The binder covers a surface on an excisionase family DNA binding protein from Salinibacter ruber, made of helical segments and a neighbouring stretch of strand and loop. It is an 80-residue minibinder, and its first two helices make the contacts. All structures and outcomes here come from a structural model, so they are plausible predictions that no measurement has verified.

Target sequence: MQVEDLISYSNAAQEIGCSRATLYRAVDDGRLRDMEVGGRRMLVKDEDWESFEPNSVGRRAQRSEQNEDTSSSSQ

Starting binder sequence: SMDDLIDSILDKIAEPAYSIVDSGWDAVDAAAGFLSAAERRRLYRPINRLRRRIMRTMRRLRRRLRRFFRRNPRIARALQ

Structure prediction before any mutation:
Amino acid sequence: MQVEDLISYSNAAQEIGCSRATLYRAVDDGRLRDMEVGGRRMLVKDEDWESFEPNSVGRRAQRSEQNEDTSSSSQ
Amino acid sequence: SMDDLIDSILDKIAEPAYSIVDSGWDAVDAAAGFLSAAERRRLYRPINRLRRRIMRTMRRLRRRLRRFFRRNPRIARALQ
Repeated sequence: MQVEDLISYSNAAQEIGCSRATLYRAVDDGRLRDMEVGGRRMLVKDEDWESFEPNSVGRRAQRSEQNEDTSSSSQ
Repeated sequence: SMDDLIDSILDKIAEPAYSIVDSGWDAVDAAAGFLSAAERRRLYRPINRLRRRIMRTMRRLRRRLRRFFRRNPRIARALQ
């Protein structure tokens, strides 16, 4: 029975080719998600994981060219 | 960039500390067949406390490094 697709920090670092520190920072910054499983933390292989780029700060700046430019921002 | 330099430094410092956290989790997982759920939680708790302490320490170190390199831009350029 599978509820979440999960990976350890160590295995994720090897799979992506980045440091563990990069992954912990990404979670701290909200670019990746982890969750508690049995008392330890595991990274969640979700949409954020699939789009994660370790050497790009702020790749979470999603394209809003979908005409979502409401431009009704503060005015 | 300065942020890339800082992140590279932080990665080198933090990597062995995070390796300890991950090894601790793996050790508890490997022993899980001999432990009750309550015992597992008690063993994981200090490891998770260490993880949070490392993350907080890295945030503080990042701020100090940013200040240092802003005050010493020639050093920052030399290291890039």

Each round is compared with the parent sequence, the best design so far, which stays the same unless a substitution is carried forward. All substitutions are in the binder.

Round 1 puts arginine in place of Glu15, and predicted binding is greatly reduced. The glutamate, on the first helix, forms a salt bridge with target Arg20 and a hydrogen bond to its backbone. The variant has no reliable pose, probably because arginine brings positive charge to a site suited to an acceptor.

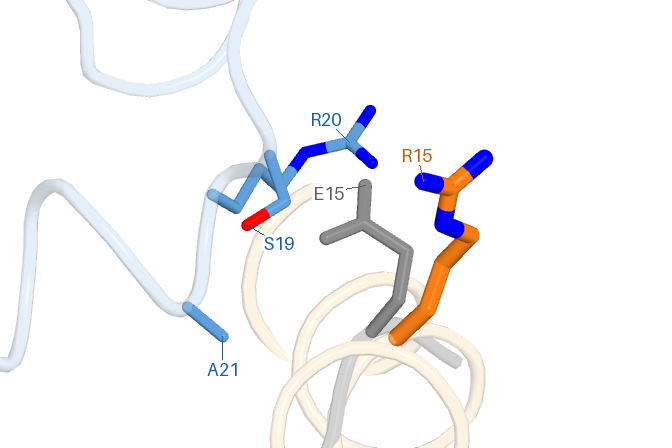
Arginine in place of Glu15 near target Ser19, Arg20 and Ala21, with the old side chain gray, the new one orange and target residues blue. Dashes in these pictures mark polar contacts in a single prediction; the text goes by what most predictions agree on, which may be fewer bonds.

Round 2 combines asparagine in place of Asp11 with lysine in place of Ala14. Predicted affinity decreases sharply. Asp11 hydrogen-bonds to target Ser19 and Thr22 and pairs with target Arg25, while Ala14 grazes target Ala21. The model cannot place the variant with confidence, and either the lost acid or the added lysine could be responsible.

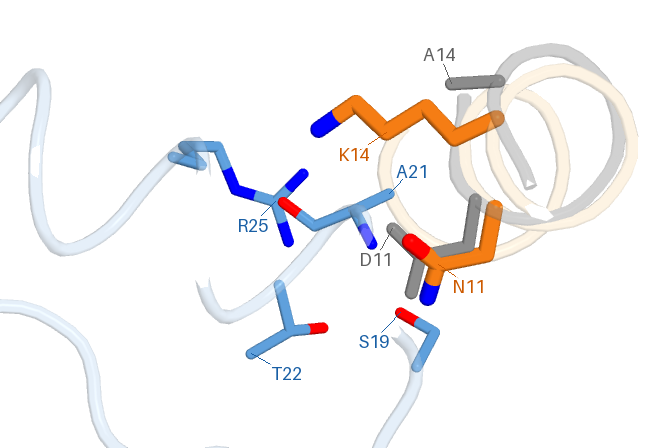
Asparagine in place of Asp11 and lysine in place of Ala14, with target Ser19, Ala21, Thr22 and Arg25.

With asparagine in place of Asp22, round 3 is less likely to bind, by the model. The amide keeps the hydrogen bond to target Tyr24 but loses the one to target Ser10 and the salt bridge with target Arg20. Since the shape hardly changes, charge seems to matter here.

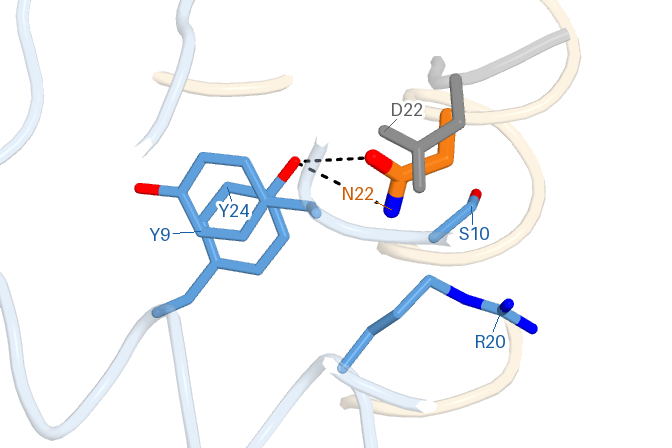
Asparagine in place of Asp22, with target Tyr9, Ser10, Arg20 and Tyr24.

Round 4 tries valine in place of Ile6, and predicted binding is improved. Neither side chain has lasting contact with the target, and binder Asp11 merely stops resting against target Ser19, so the contacts do not explain the gain. Val6 is carried forward.

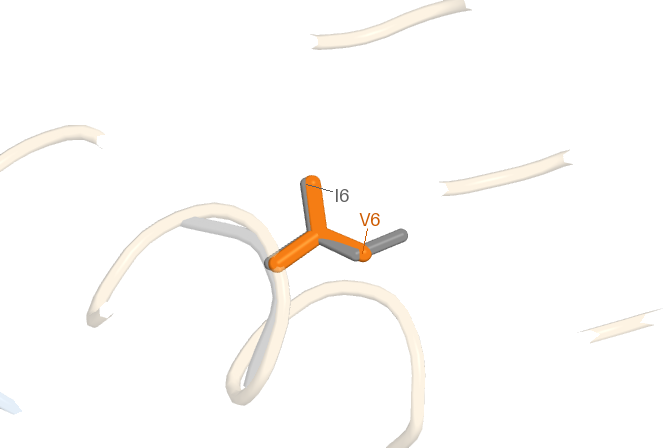
Valine in place of Ile6, with no target residue close enough to draw.

Tyrosine in place of Met55, in round 5, is predicted to be very damaging. The methionine, on the second helix, lies against target Asp28, whereas the variant finds no dependable pose. A large, rigid ring may not fit where a flexible chain does.

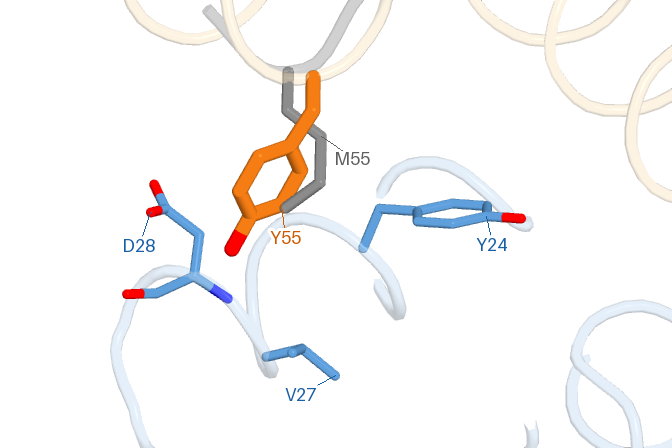
Tyrosine in place of Met55, with target Tyr24, Val27 and Asp28.

In round 6, glutamate in place of Asp11 is predicted to impair binding. The longer acid keeps the contacts with target Ala21 and Thr22 and adds a hydrogen bond to target Ser19, but gives up the salt bridge with target Arg25. Binder Arg62 also parts from target Asp29. Reach appears to matter as well as charge.

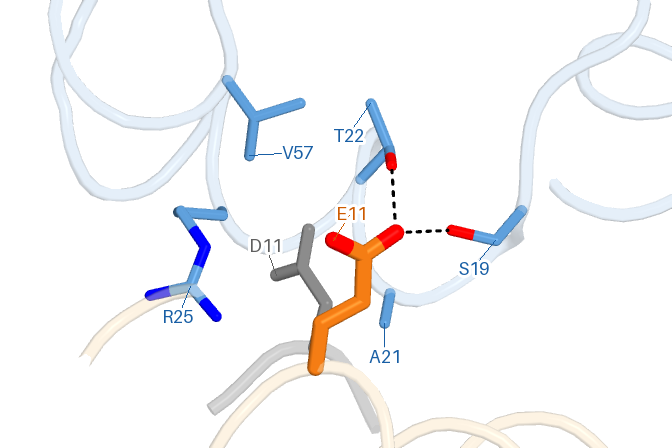
Glutamate in place of Asp11, with target Ser19, Ala21, Thr22, Arg25 and Val57.

Round 7 pairs aspartate in place of Glu15 with leucine in place of Met55, and predicted binding is essentially unchanged. Asp15 loses the salt bridge with target Arg20 yet still hydrogen-bonds to the backbone of target Arg20 and Ala21, which may be the more important role. Leu55 rests on target Tyr24 instead of Asp28. Neither is kept.

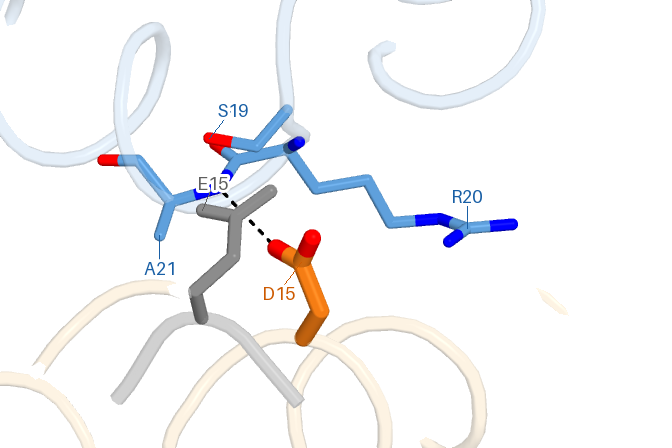
Aspartate in place of Glu15, with target Ser19, Arg20 and Ala21.

Round 8 has glutamate in place of Asp11 again, now with threonine in place of Asp26. Predicted affinity decreases steeply, and no trustworthy pose emerges. Glu11 alone does less harm, which suggests that removing the salt bridge between binder Asp26 and target Arg40 adds to the cost.

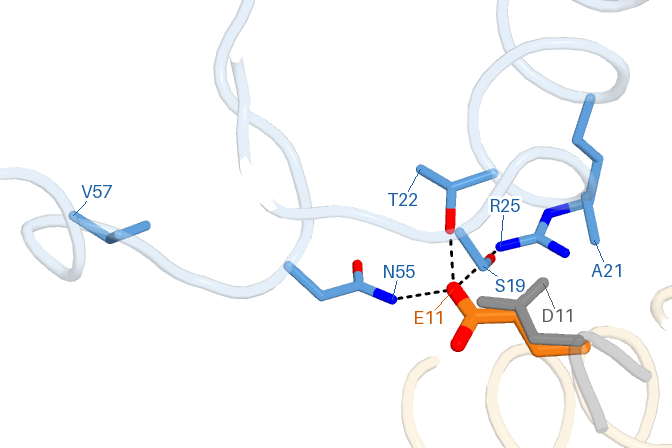
Glutamate in place of Asp11, with target Ser19, Ala21, Thr22, Arg25, Asn55 and Val57.

Round 9 introduces tyrosine in place of Asp7 and aspartate in place of Trp25, a combination predicted to be advantageous. Tyr7 trades a salt bridge with target Arg25 and a hydrogen bond to target Asn55 for packing against target Arg25 and Val57. Where the tryptophan covers target Tyr9, Arg40 and Arg41, Asp25 forms a salt bridge with that Arg40, joining binder Asp26 and Asp29 around it. The gain cannot be divided between the substitutions, and both are carried forward.

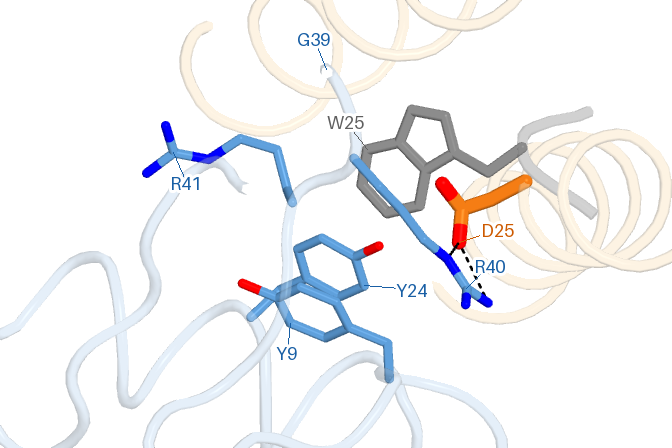
Aspartate in place of Trp25, with target Tyr9, Tyr24, Gly39, Arg40 and Arg41.

Isoleucine in place of Met2 is predicted to be tolerated in round 10. Neither residue engages the target. Binder Met55 picks up a contact with target Val27, to no evident benefit, and the parent sequence stands.

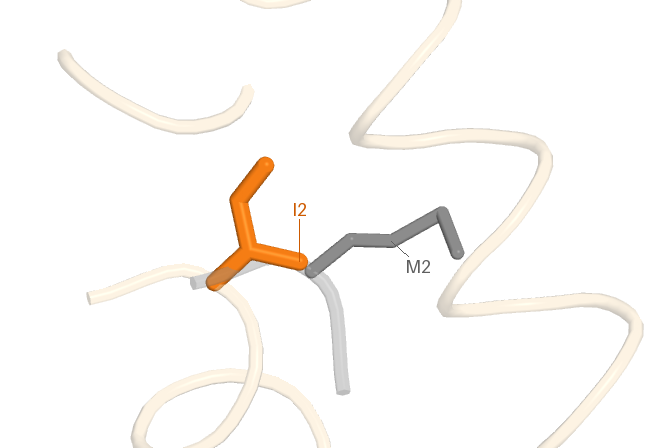
Isoleucine in place of Met2, with no target residue close enough to draw.

Round 11 puts asparagine in place of Asp25, and predicted binding is reduced. The amide still lies against target Arg40 but cannot form the salt bridge, and binder Asp22, Arg51 and Met55 each lose a contact with target Tyr24. The negative charge may help seat the wider interface.

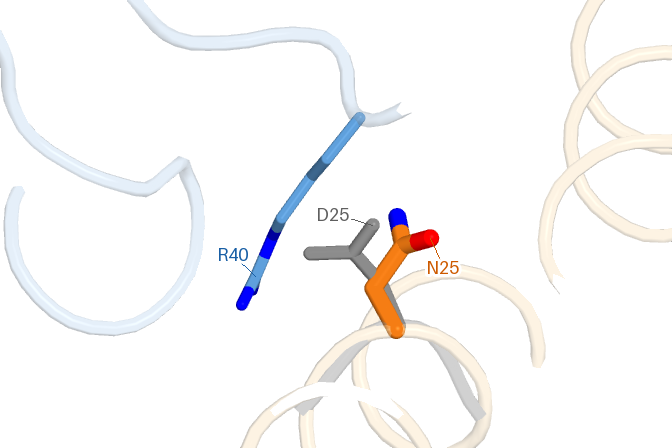
Asparagine in place of Asp25, beside target Arg40.

For round 12, phenylalanine in place of Tyr44 and leucine in place of Gln80 leave predicted binding about the same. Either ring sits against target Gly39 and Arg40, so the hydroxyl looks dispensable. Position 80, the binder's last residue, has no lasting target contact. Neither substitution is kept.

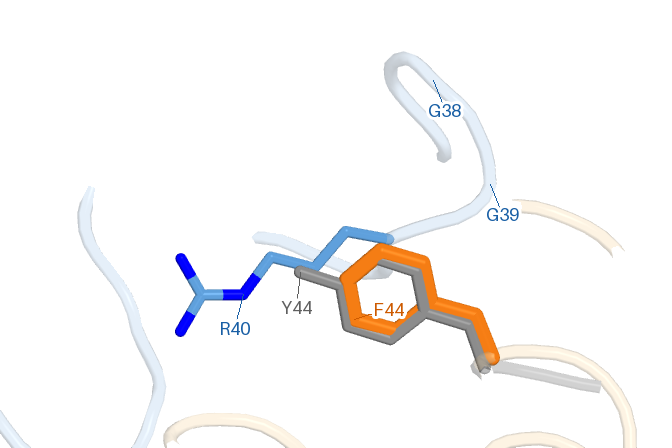
Phenylalanine in place of Tyr44, with target Gly38, Gly39 and Arg40.

Round 13 takes leucine in place of Gln80 alone, and predicted binding is again unchanged. This fits a position outside the interface, and Gln80 stays.

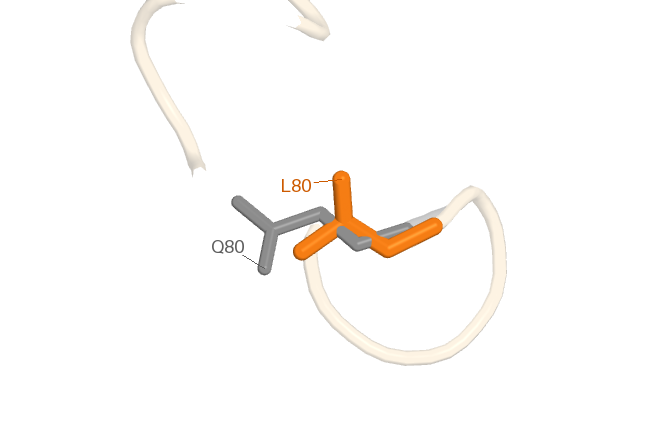
Leucine in place of Gln80, with no target residue close enough to draw.

With glutamine in place of Glu15 and glutamine in place of Asn48, round 14 is far less likely to bind, by the model. Gln15 only brushes target Ser19, Arg20 and Ala21, losing the glutamate's backbone hydrogen bonds. Gln48 still touches target Arg41 but no longer bonds to the backbone of target Gly39. Both helices lose an anchor, and either loss could dominate.

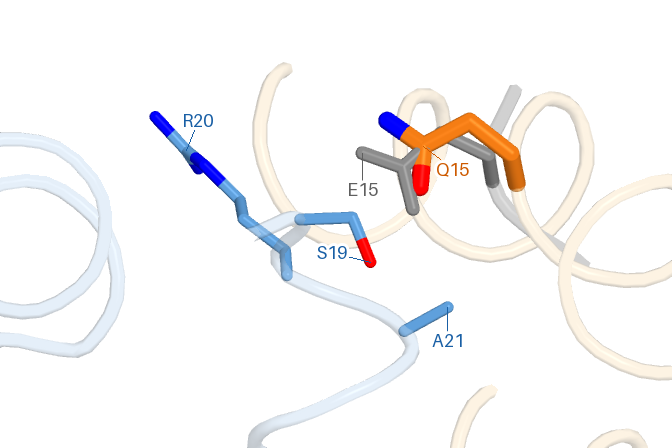
Glutamine in place of Glu15, with target Ser19, Arg20 and Ala21.

In round 15, phenylalanine in place of Tyr44 comes with leucine in place of Ala76, and predicted affinity decreases. The ring keeps its contacts, although binder Glu15 slips off target Ser19 and binder Asp22 packs less against target Tyr24. As Phe44 is tolerated in round 12, suspicion falls on Leu76, but this third-helix position has no steady target contact to explain it.

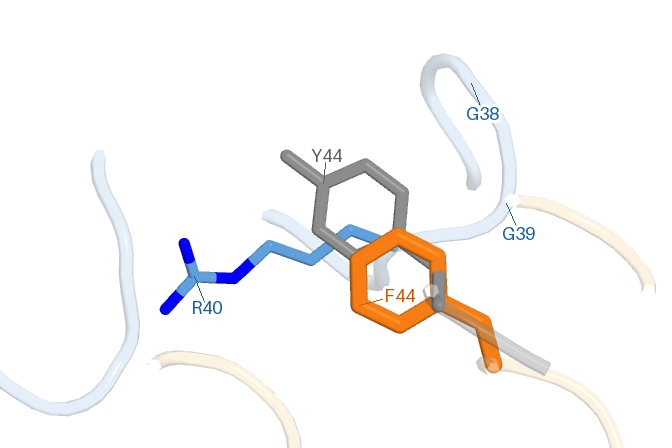
Phenylalanine in place of Tyr44, near target Gly38, Gly39 and Arg40.

Methionine in place of Asp25, in round 16, is predicted to impair binding severely. It touches target Arg40 without a salt bridge, and the same contacts with target Tyr24 disappear as with asparagine. Packing alone seems a poor replacement for charge here.

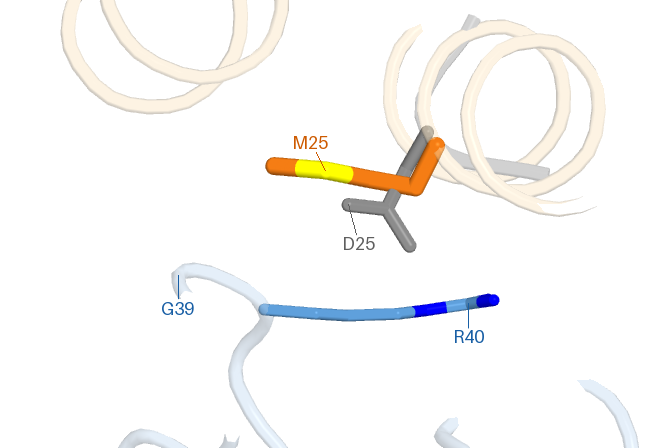
Methionine in place of Asp25, with target Gly39 and Arg40.

Round 17 combines glycine in place of Ser23 with phenylalanine in place of Tyr44, and the pair is predicted to be tolerated. Position 23 has no steady target contact, and the ring again lies on target Gly39 and Arg40. Binder Glu15 loses its hold on target Ser19 and Ala21 at little apparent cost. Neither substitution is kept.

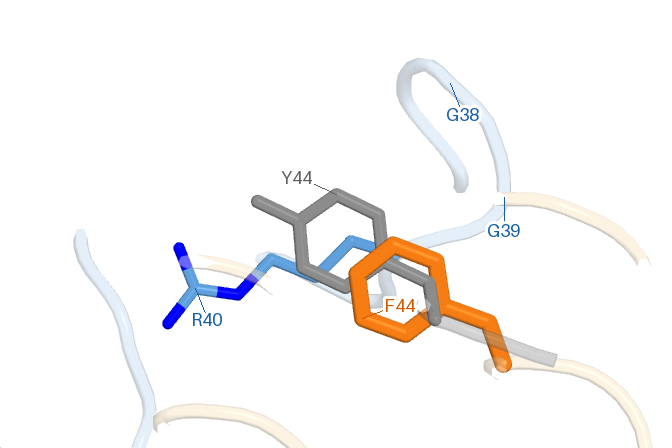
Phenylalanine in place of Tyr44, shown with target Gly38, Gly39 and Arg40.

Round 18 places arginine in place of Asp29, and predicted binding is greatly reduced. A salt bridge with target Arg40 becomes a close meeting of positive charges, and binder Arg51 also ends up near target Arg41. Repulsion is the likely cause.

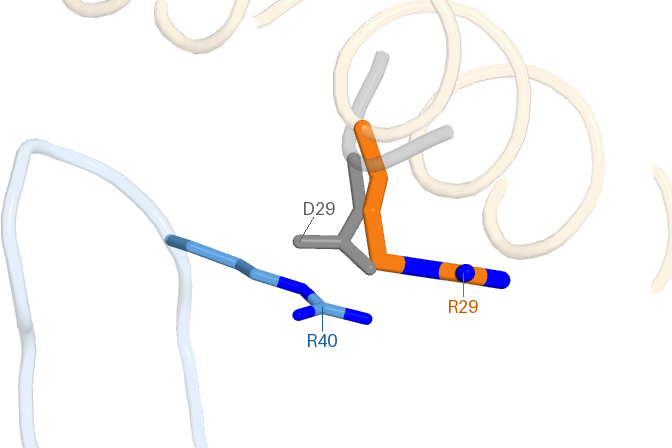
Arginine in place of Asp29, beside target Arg40.

Glutamate in place of Arg51 and arginine in place of Met55, in round 19, are together predicted to be very damaging. Both positions stay on target Tyr24, while Glu51 gains salt bridges with target Arg20 and Arg40, and Arg55 with target Asp28. However, the pose shifts: binder Asp11 leaves target Ala21, and binder Glu15 loses its bond to the backbone of target Arg20. The new charge pairs apparently fail to compensate.

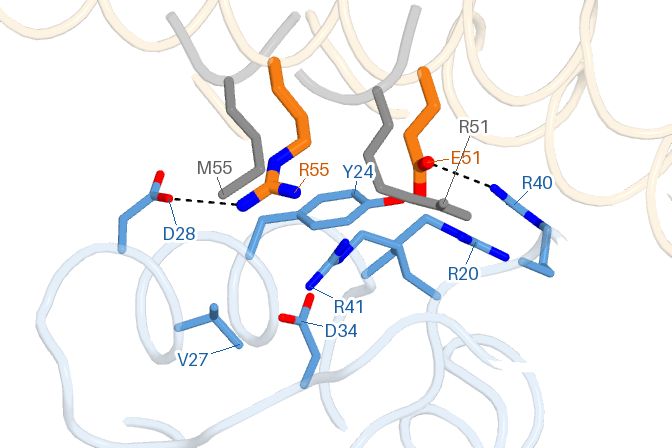
Glutamate in place of Arg51 and arginine in place of Met55, with target Arg20, Tyr24, Val27, Asp28, Asp34, Arg40 and Arg41.

The best design overall comes from round 9 and carries Val6, Tyr7 and Asp25. Its interface is modelled with confidence, and its predicted binding is much improved over the start.

Final binder sequence: SMDDLVYSILDKIAEPAYSIVDSGDDAVDAAAGFLSAAERRRLYRPINRLRRRIMRTMRRLRRRLRRFFRRNPRIARALQ

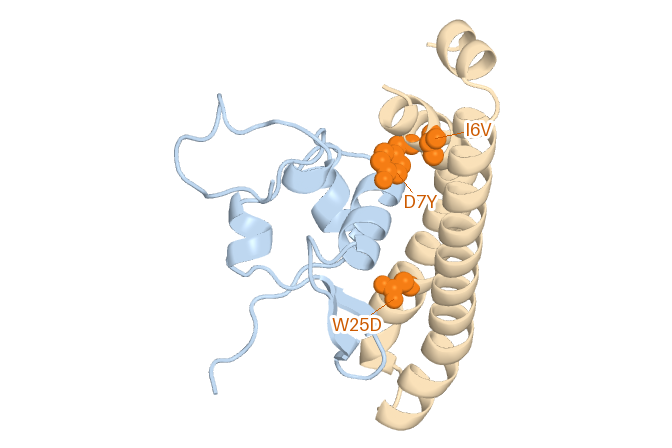
The final complex, with the target pale blue, the binder pale orange and side chains that differ from the start as orange spheres.

For this target, the predictions favor an acidic face on the binder's first helix. Asp11 suits target Arg25, an acid at position 15 accepts hydrogen bonds from the backbone of target Arg20 and Ala21, and Asp22 links target Arg20 and Tyr24. Asp25, Asp26 and Asp29 gather around target Arg40. The best design also sets binder Tyr7 against target Arg25 and Val57, though this is never tested alone.

On the second helix, the predictions accept tyrosine or phenylalanine at position 44, and methionine or probably leucine at 55. They favor keeping Asn48 at the backbone of target Gly39 and Arg51 at target Tyr24, although each is only changed in combination. Binder Arg59 and Arg62, never varied, pair with target Asp28 and Asp29. The changes to avoid, by the model, are neutralizing or reversing the acids at 11, 15, 22, 25, 26 and 29, lengthening Asp11, putting tyrosine at 55, and adding salt bridges at the expense of the pose.